Refining an antibody interface with V.NmeAIP

The target is the type II nicking enzyme V.NmeAIP from Neisseria meningitidis.

Target sequence: MTDIFTTSKRSFVMLKIHSKETKPEVLVRKFLFFQGFRYRKNDKRYVGKPDIVLSKYKTVVFIHGCFWYGHSCNKGHIPKSNTDFWLEKITKNCERDIKNETELEKIGFKVIVVWECELKNKAICRERLNRLVREIKDAV

Starting antibody Fv (numbered sequentially along each chain, with heavy and light residues prefixed H: and L: and target residues unprefixed): VH: QVQLVQSGAEVKKPGASVKVSCKAFGYTFTNYEIHWVRQAPGQGLEWVGWIDASSGNTNYAQKFQGRVTMTRDTSISTAYMELSRLRSDDTAVYYCARLQKKLGPLDIWGQGTMVTVSS VL: DIQMTQSPSSVSASVGDRVTIACRASESISGYLNWYQQRPGKAPQLLIYAANRLQSGVPSRFSGSGSGTDFTLTINSLQPEDFATYYCQQYLNDPYTFGGGTKLEIK

Predicted structure:
């Protein structure tokens, strides 16, 4: 656990995270802004239009909906009635995602994915956001 | 080069435990699941379970529930599989493999770790 | 659990032959099926995913077909390096079950 949450029981970041109306990408952007990061959002110069681009750290962040990208937290939730449709949809999304990540990595970018399910529970969200800061700052 | 490198072969006695490691190179480890698949000598492939490298969430085949524990250390991009109360029919090559994005094929495989359980 | 049945368990063929391998699921898996190749002493390698999509770097002589419960892997114009064991795998639901394998041998 990082020190960024140890100074306050009701961290001002966690208070802002409590909003049920806050979209996952907005939540992550606000958190990084309060941590002192500067970034570009939805920068179409980079393949895949990453939700967040941190040029100083050669890092991009994608915030993925668990539903559309078939995250493991929802593996049993593929609708049985439309399995062909979902196969095509998820497969195409995954193929595009892999291609984009590969191209970004080829030009020296670190690619971080944050899942929506990691941001809903307060304790899990705190752990994930702390790890995100470390991942961005890592020299790798 | 994207690859998974596993720990070396192990020889164990019945009742012991084994922990196999799987280190990821050349990609962002936390973006993918790691699946474990085993193959007894002369036999087919058997799915053991998976771990989500980001969350640490796991799911195990029923056959292994209660005997297998999968973990990971994101700081060194390494996944682990521990199998306890070993028996002779656990003798197999144990593979780790990356799931190509959250619902798809196992696109990158480790070299395998032979675990021999003998009296 | 979804059971996967492969047939035949082995097949002998010559270089240049066309070979087909069948895989049947115990219930519909739509197109959620992968094919892997395993050479002796080596880890499996992905050939085909989503029943019919060729993995990058896999020769075009490999093709997959089928949906629902019945699937086929086809190798056109067999090459020496294709003599291996082939496995299908469903990935619709946990556990991600494999077929029993088909060993392709030199005649």
């Amino acid at each position: 656990m990082t020190d960024i949450f140890t100074t306050s029981k009701r961290s001002f970041v966690m208070l802002k995270i409590h909003s049920k109306e806050t979209k996952p990408e907005v939540l992550v952007r606000k958190f990084l802004f309060f941590q002192g990061f500067r970034y570009r959002k939805n920068d179409k110069r980079y393949v895949g239009k990453p939700d967040i681009v941190l040029s100083k750290y050669k890092t991009v962040v994608f915030i993925h909906g668990c539903f559309w990208y078939g995250h493991s937290c929802n593996k049993g939730h593929i609708p049985k009635s439309n399995t062909d449709f979902w196969l095509e949809k998820i497969t195409k999304n995954c193929e595009r995602d892999i291609k984009n990540e590969t191209e970004l990595e080829k030009i020296g970018f670190k690619v971080i994915v944050v899942w929506e399910c990691e941001l809903k529970n307060k304790a899990i969200c705190r752990e994930r956001l702390n790890r995100l800061v470390r991942e961005i700052k890592d020299a790798v | 080069q994207v690859q998974l490198v596993q720990s070396g072969a192990e020889v164990k006695k019945p009742g012991a435990s084994v922990k196999v490691s799987c280190k990821a190179f050349g990609y962002t480890f936390t973006n993918y699941e790691i699946h474990w698949v085993r193959q007894a000598p002369g036999q087919g492939l058997e799915w053991v379970g998976w771990i989500d490298a980001s969350s640490g969430n796991t799911n195990y085949a029923q056959k292994f529930q209660g005997r297998v524990t999968m973990t990971r250390d994101t700081s060194i991009s390494t996944a682990y599989m521990e199998l306890s109360r070993l028996r002779s029919d656990d003798t197999a090559v144990y593979y780790c493999a990356r799931l190509q994005k959250k619902l798809g094929p196992l696109d990158i495989w480790g070299q395998g770790t032979m675990v021999t359980v003998s009296s | 659990d979804i059971q996967m049945t492969q047939s035949p368990s082995s097949v002998s063929a010559s270089v240049g032959d066309r070979v087909t391998i069948a895989c049947r699921a115990s219930e519909s898996i739509s197109g959620y099926l992968n094919w892997y190749q395993q050479r002796p002493g080596k880890a499996p390698q992905l050939l085909i995913y989503a029943a019919n999509r060729l993995q990058s770097g896999v020769p075009s002589r490999f093709s997959g077909s089928g949906s629902g419960t019945d699937f086929t892997l086809t190798i056109n114009s067999l090459q020496p390096e294709d003599f291996a064991t082939y496995y299908c795998q469903q990935y619709l639901n946990d556990p991600y079950t494999f077929g029993g394998g088909t060993k392709l041998e030199i005649k």

All structures and effects on binding described here come from computation, not experiment.

Round 1 puts phenylalanine in place of H:Asn31 in CDR-H1 and arginine in place of H:Lys101 in CDR-H3. This form is predicted to grip the target far less tightly than its parent, the starting design, and is dropped. Originally, H:Asn31 hydrogen-bonds to the strand backbone at Val111 and Val113, while H:Lys101 forms a salt bridge with Glu101. A phenyl ring cannot make those hydrogen bonds, a plausible cause, but the mutant cannot be placed reliably.

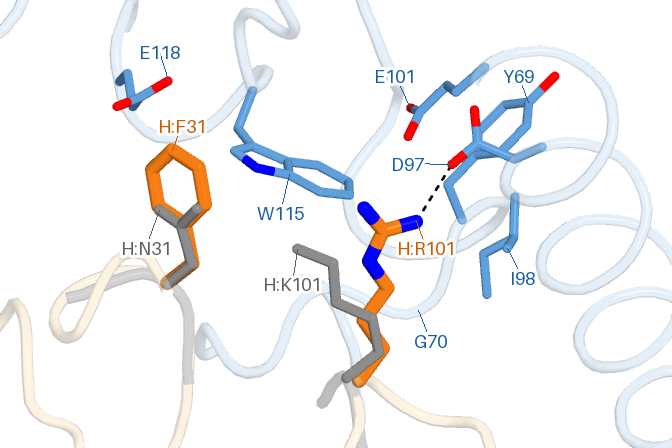
Arginine replaces H:Lys101 and phenylalanine replaces H:Asn31 near Ile98, Glu101 and Trp115, with the old binder overlaid on the new pose, old side chains gray, new ones orange and target residues blue. Each close-up shows one of several predicted models, with close polar atoms joined by dashes; the text counts only contacts that most of the models share.

Round 2 concerns asparagine in place of H:Lys101 and isoleucine in place of L:Ser30 in CDR-L1: predicted binding improves slightly, and this becomes the parent. The salt bridge to Glu101 and the serine's hydrogen bond to Asp84 disappear, and both new side chains only graze the target. However, the pose shifts, bringing H:Thr30 and H:Ser54 to Glu135 and H:Lys102 against Ile98, so the benefit may be indirect.

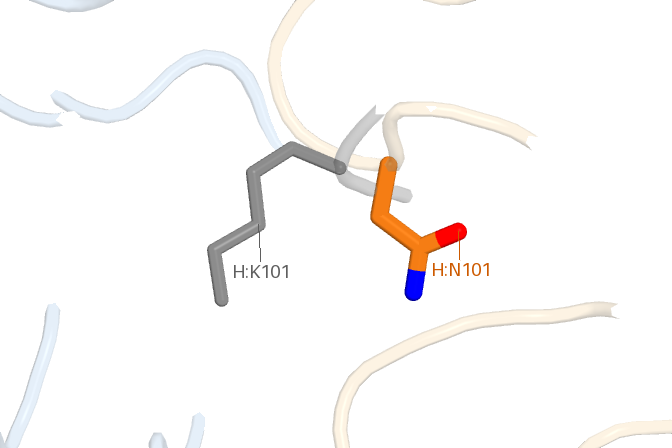
Asparagine replaces H:Lys101, with the old binder overlaid on the new pose.

Round 3 computes phenylalanine in place of H:Leu99 and glutamate in place of H:Gln100, both in CDR-H3; the outcome is negative for predicted binding, and the parent stays. The ring merely brushes Lys75, and glutamate rests against Ile98 as glutamine did. Little seems to compensate for H:Lys102 losing its hold on His64 and Ile98.

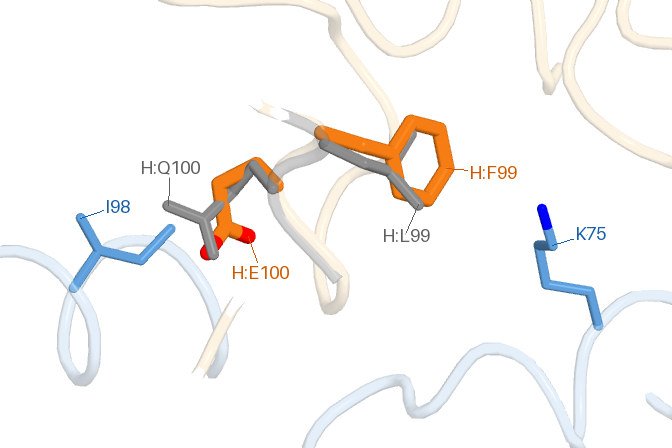
Phenylalanine replaces H:Leu99 and glutamate replaces H:Gln100, beside Lys75 and Ile98.

Round 4 evaluates glutamate in place of H:Gln100 with glutamine in place of L:Leu92 in CDR-L3; the prediction is neutral, and neither is kept. The antibody adopts a different pose. Whereas the leucine lay against Lys75, L:Gln92 hydrogen-bonds to Tyr39 and pairs backbones with Lys41, and H:Glu100 sits away from Ile98, skimming Arg38.

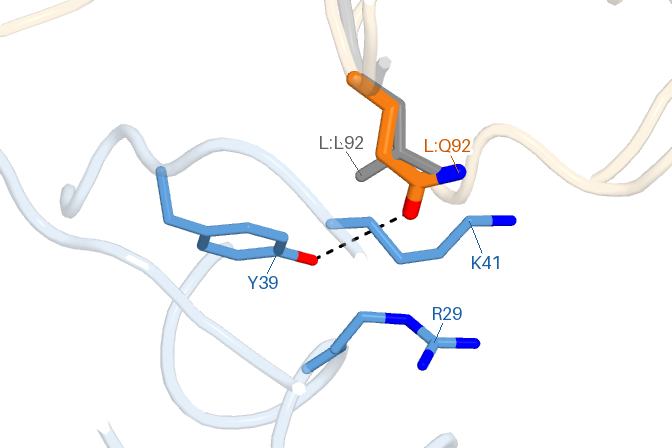
Glutamine replaces L:Leu92 near Arg29, Tyr39 and Lys41, with the old binder overlaid on the new pose.

Round 5 combines glutamate in place of H:Gln100 with threonine in place of L:Leu92. Relative to the parent, it is expected to bind worse, and is discarded. The pose again differs, but threonine makes only glancing contact with Tyr39, Arg40 and Lys41. Only this residue distinguishes rounds 4 and 5, suggesting that glutamine's longer reach helps on this other surface.

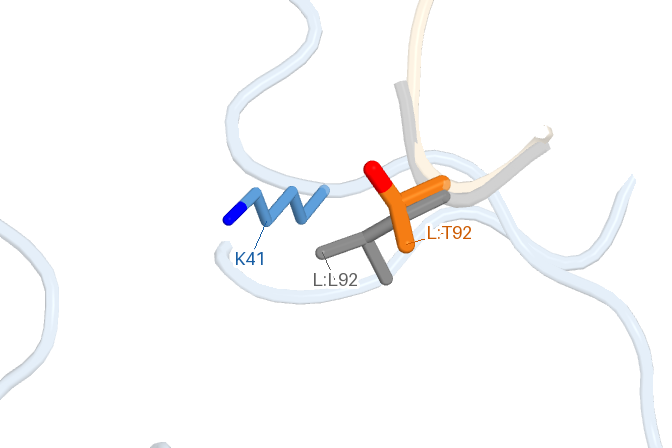
Threonine replaces L:Leu92 near Lys41, with the old binder overlaid on the new pose.

In round 6, the form with aspartate in place of H:Gln100 and lysine in place of H:Asn101 is predicted to grip about as tightly, leaving the parent unchanged. Aspartate retains the Ile98 contact, and the restored lysine does not recover its salt bridge. Gains elsewhere, including a hydrogen bond from H:Thr74 to Asp138, may balance losses at Val113 and His64.

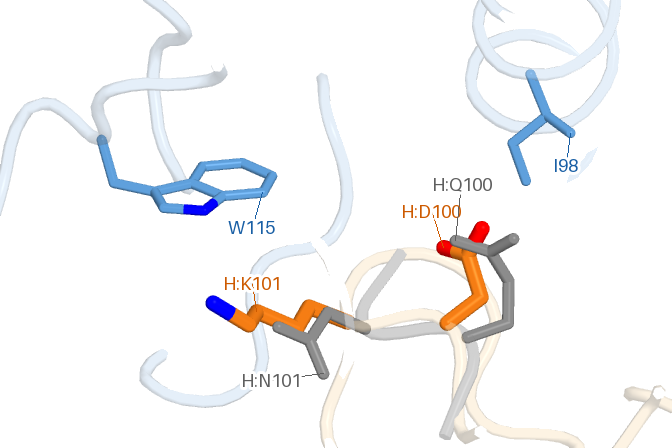
Aspartate replaces H:Gln100 and lysine replaces H:Asn101, beside Ile98 and Trp115.

Round 7 concerns lysine in place of H:Asn101 and arginine in place of L:Tyr32 in CDR-L1: modelled binding holds, and the parent is retained. Lysine now lies against His71 and makes a backbone hydrogen bond with Ser72, while arginine trades the tyrosine's contacts with Lys75 and Leu87 for Ile78. CDR-H1 loses packing against Val111, Val113 and Glu135, perhaps cancelling the gains on the target's loop.

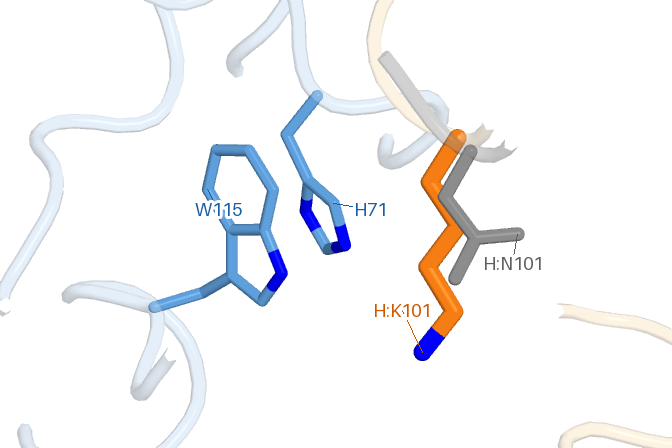
Lysine replaces H:Asn101 near His71 and Trp115.

Round 8 computes phenylalanine in place of both L:Tyr32 and, in CDR-L3, L:Tyr91; the outcome is negative for predicted binding, and neither is kept. Both rings preserve their contacts without the hydroxyls, and L:Phe32 adds Ile78. The local contacts therefore do not explain the decline, which may reflect H:Thr30 slipping from Glu135 and H:Lys102 from His64 and Ile98.

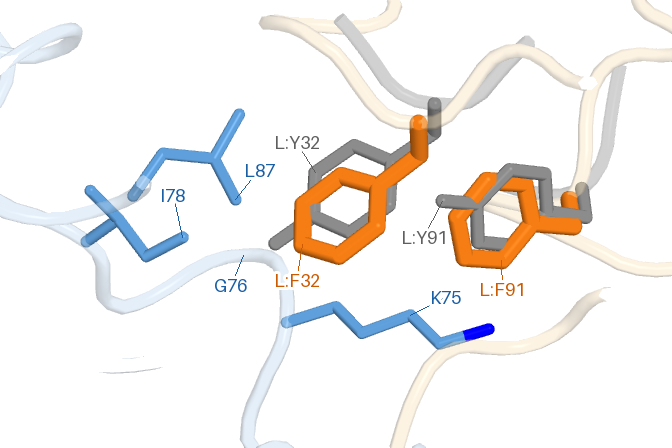
Phenylalanines replace L:Tyr32 and L:Tyr91 near Lys75, Ile78 and Leu87.

Round 9 evaluates glutamine in place of H:Gly104 in CDR-H3 with phenylalanine in place of L:Tyr91; the prediction is favorable, and both enter the parent. Glycine hardly reached Lys75, whereas glutamine lies against it and Ser72. L:Phe91 keeps its backbone hydrogen bond to Lys75 but loses the packing. Filling space beside the target's loop is a reasonable explanation, although the glutamine is not tested alone.

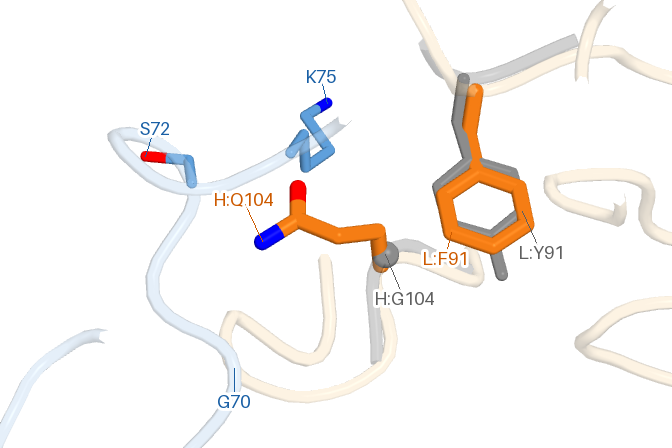
Glutamine replaces H:Gly104 and phenylalanine replaces L:Tyr91, beside Gly70, Ser72 and Lys75.

Round 10 puts asparagine in place of H:Asp52 in CDR-H2 and threonine in place of L:Asn93 in CDR-L3. Relative to the parent, this design is expected to bind better, and succeeds it. Neither position contacts the target steadily before or after, so direct contacts offer no explanation. CDR-H3 does resettle along a target helix, with H:Leu103 moving from Cys94 to Ile90 and H:Gln104 from Lys75 to Ile98.

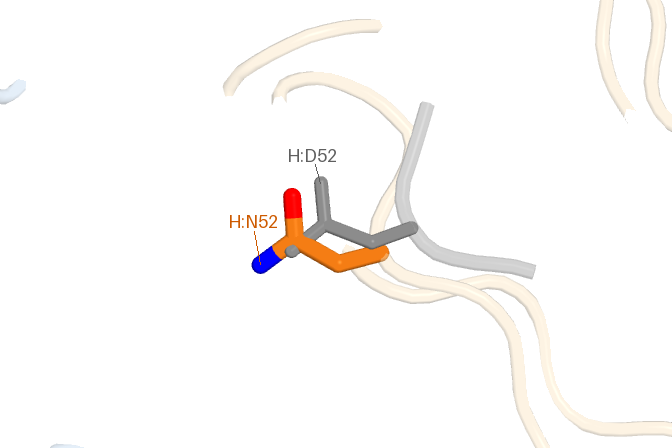
Asparagine replaces H:Asp52, with no target residue close enough to draw.

In round 11, the form with lysine in place of H:Asn101 and phenylalanine in place of L:Tyr32 is predicted to grip far less tightly, and is rejected. Lysine exchanges the asparagine's contact with Cys94 for a salt bridge to Glu101 and packing against Val113 and Trp115. Phenylalanine cannot make the hydrogen bond that tyrosine now offers the Ile78 backbone. The pose shifts, and H:Thr28 loses its bonds to Glu105 and Val111. The salt bridge apparently cannot repay these losses.

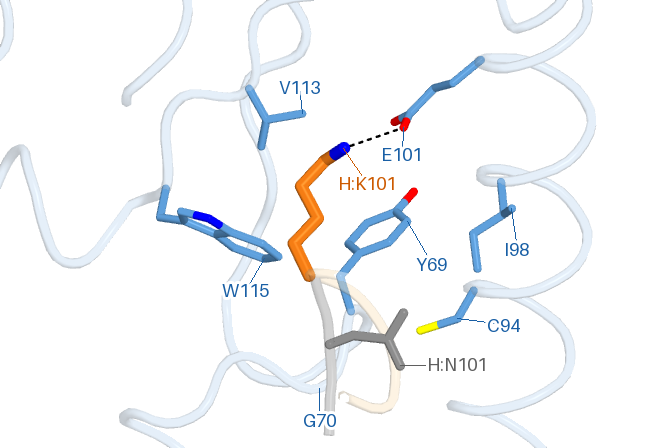
Lysine replaces H:Asn101 among Cys94, Glu101, Val113 and Trp115.

Round 12 concerns tryptophan in place of H:Thr28 in CDR-H1 and methionine in place of H:Gln104: predicted binding worsens, and the parent stands. Tryptophan spreads over Glu105, Phe109, Lys110 and Val140 and bonds to the Phe109 backbone, but forfeits threonine's hydrogen bonds to Glu105 and Val111. Methionine adds Cys94 and Glu95 to the Ile98 contact. Broader contact seems a poor substitute for well-placed polar bonds, though either mutation could be responsible.

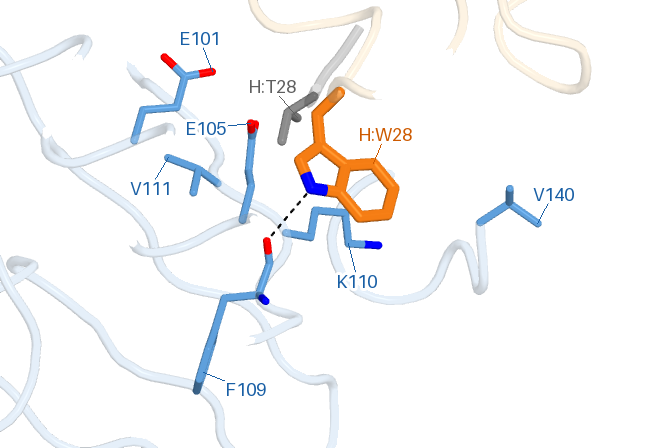
Tryptophan replaces H:Thr28 among Glu105, Phe109, Lys110, Val111 and Val140.

Round 13 computes histidine in place of H:Gly26 in CDR-H1 and methionine in place of H:Asn101; the outcome is flat for predicted binding, and neither is adopted. Histidine, like glycine, only grazes Glu105. Methionine leaves Cys94 for His71 and a backbone bond with Ser72, while H:Tyr32 loses its bond to Glu101, apparently an even exchange.

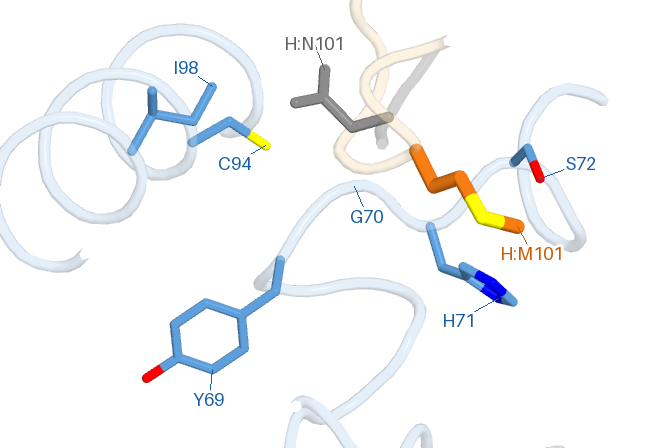
Methionine replaces H:Asn101 near His71, Ser72 and Cys94.

Round 14 evaluates lysine in place of H:Thr28 with tyrosine in place of H:Gln104; the prediction is strongly unfavorable, and the parent remains. Despite its charge, lysine forms no salt bridge with Glu105 and simply lies against Lys110. Tyrosine preserves the Ile98 contact. As in round 12, threonine's hydrogen bonds vanish, and the further loss of bonds from H:Tyr32 to Glu101 and H:Ser54 to Glu135 may explain the steeper fall.

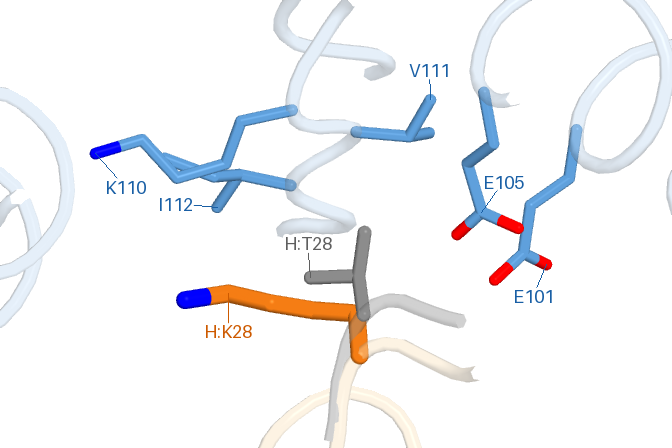
Lysine replaces H:Thr28 near Glu105, Lys110 and Val111.

Round 15 puts tyrosine in place of H:Ser54 in CDR-H2 and threonine in place of L:Ile30. Relative to the parent, this design is expected to bind far worse, and is set aside. In the parent, the serine hydrogen-bonds to the helical residues Arg131 and Glu135, and the isoleucine rests on Thr83. A bulky ring may not fit the serine's site, but no dependable pose emerges to support that idea.

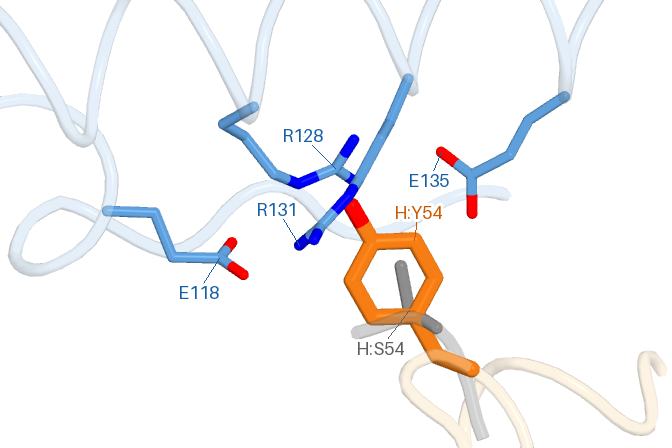
Tyrosine replaces H:Ser54 near Glu118, Arg128, Arg131 and Glu135.

In round 16, the form with lysine in place of H:Asn101 and glycine in place of H:Gln104 is predicted to grip far less tightly, and neither reversion is kept. Glycine gives up Ile98, and H:Leu103 leaves Ile90. Lysine again bridges to Glu101, while H:Tyr32 loses its bond there and H:Asn31 its packing against Val113. Lysine was tolerated in rounds 6 and 7, so it may be costly only where it intrudes on the site that CDR-H1 uses.

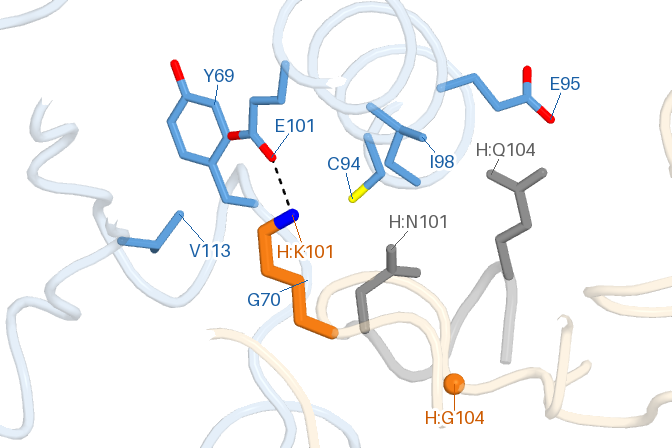
Lysine replaces H:Asn101 and glycine replaces H:Gln104 near Cys94, Ile98, Glu101 and Val113.

The best design is that of round 10, predicted to bind far better than the start, with moderate confidence in its modelled interface. It carries H:Asn52, H:Asn101, H:Gln104, L:Ile30, L:Phe91 and L:Thr93.

Final sequence: VH: QVQLVQSGAEVKKPGASVKVSCKAFGYTFTNYEIHWVRQAPGQGLEWVGWINASSGNTNYAQKFQGRVTMTRDTSISTAYMELSRLRSDDTAVYYCARLQNKLQPLDIWGQGTMVTVSS VL: DIQMTQSPSSVSASVGDRVTIACRASESIIGYLNWYQQRPGKAPQLLIYAANRLQSGVPSRFSGSGSGTDFTLTINSLQPEDFATYYCQQFLTDPYTFGGGTKLEIK

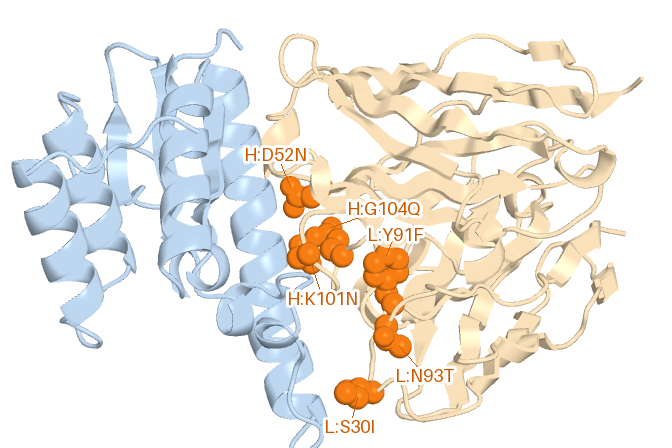
The final complex shows the target in pale blue, the binder in pale orange and side chains changed from the start as orange spheres.

The predictions favor compact hydrogen-bonding side chains against the target's strand and nearby helices: H:Thr28 for Glu105 and Val111, H:Asn31 for the backbone of Val111 and Val113, and H:Ser54 for Arg131 and Glu135. Glu101 is served by the neutral donors H:Tyr32 and H:Gln100. Along the helix from Ile90 to Ile98, the favored CDR-H3 residues are the uncharged H:Asn101, H:Leu103 and H:Gln104, while L:Tyr49 and the positive L:Arg53 engage Glu95. The loop from Gly70 to Ile78 takes polar partners in H:Glu33, H:Lys102 and L:Tyr32.

The predictions disfavor designs with large side chains at H:28, H:31 or H:54, phenylalanine at L:32, or, in the final setting, lysine at H:101 or glycine at H:104. Because the mutations come in pairs, these assignments remain inferences. Overall, the predictions favor preserving the hydrogen bonds of H:Thr28, H:Asn31 and H:Ser54 over adding bulk or a salt bridge.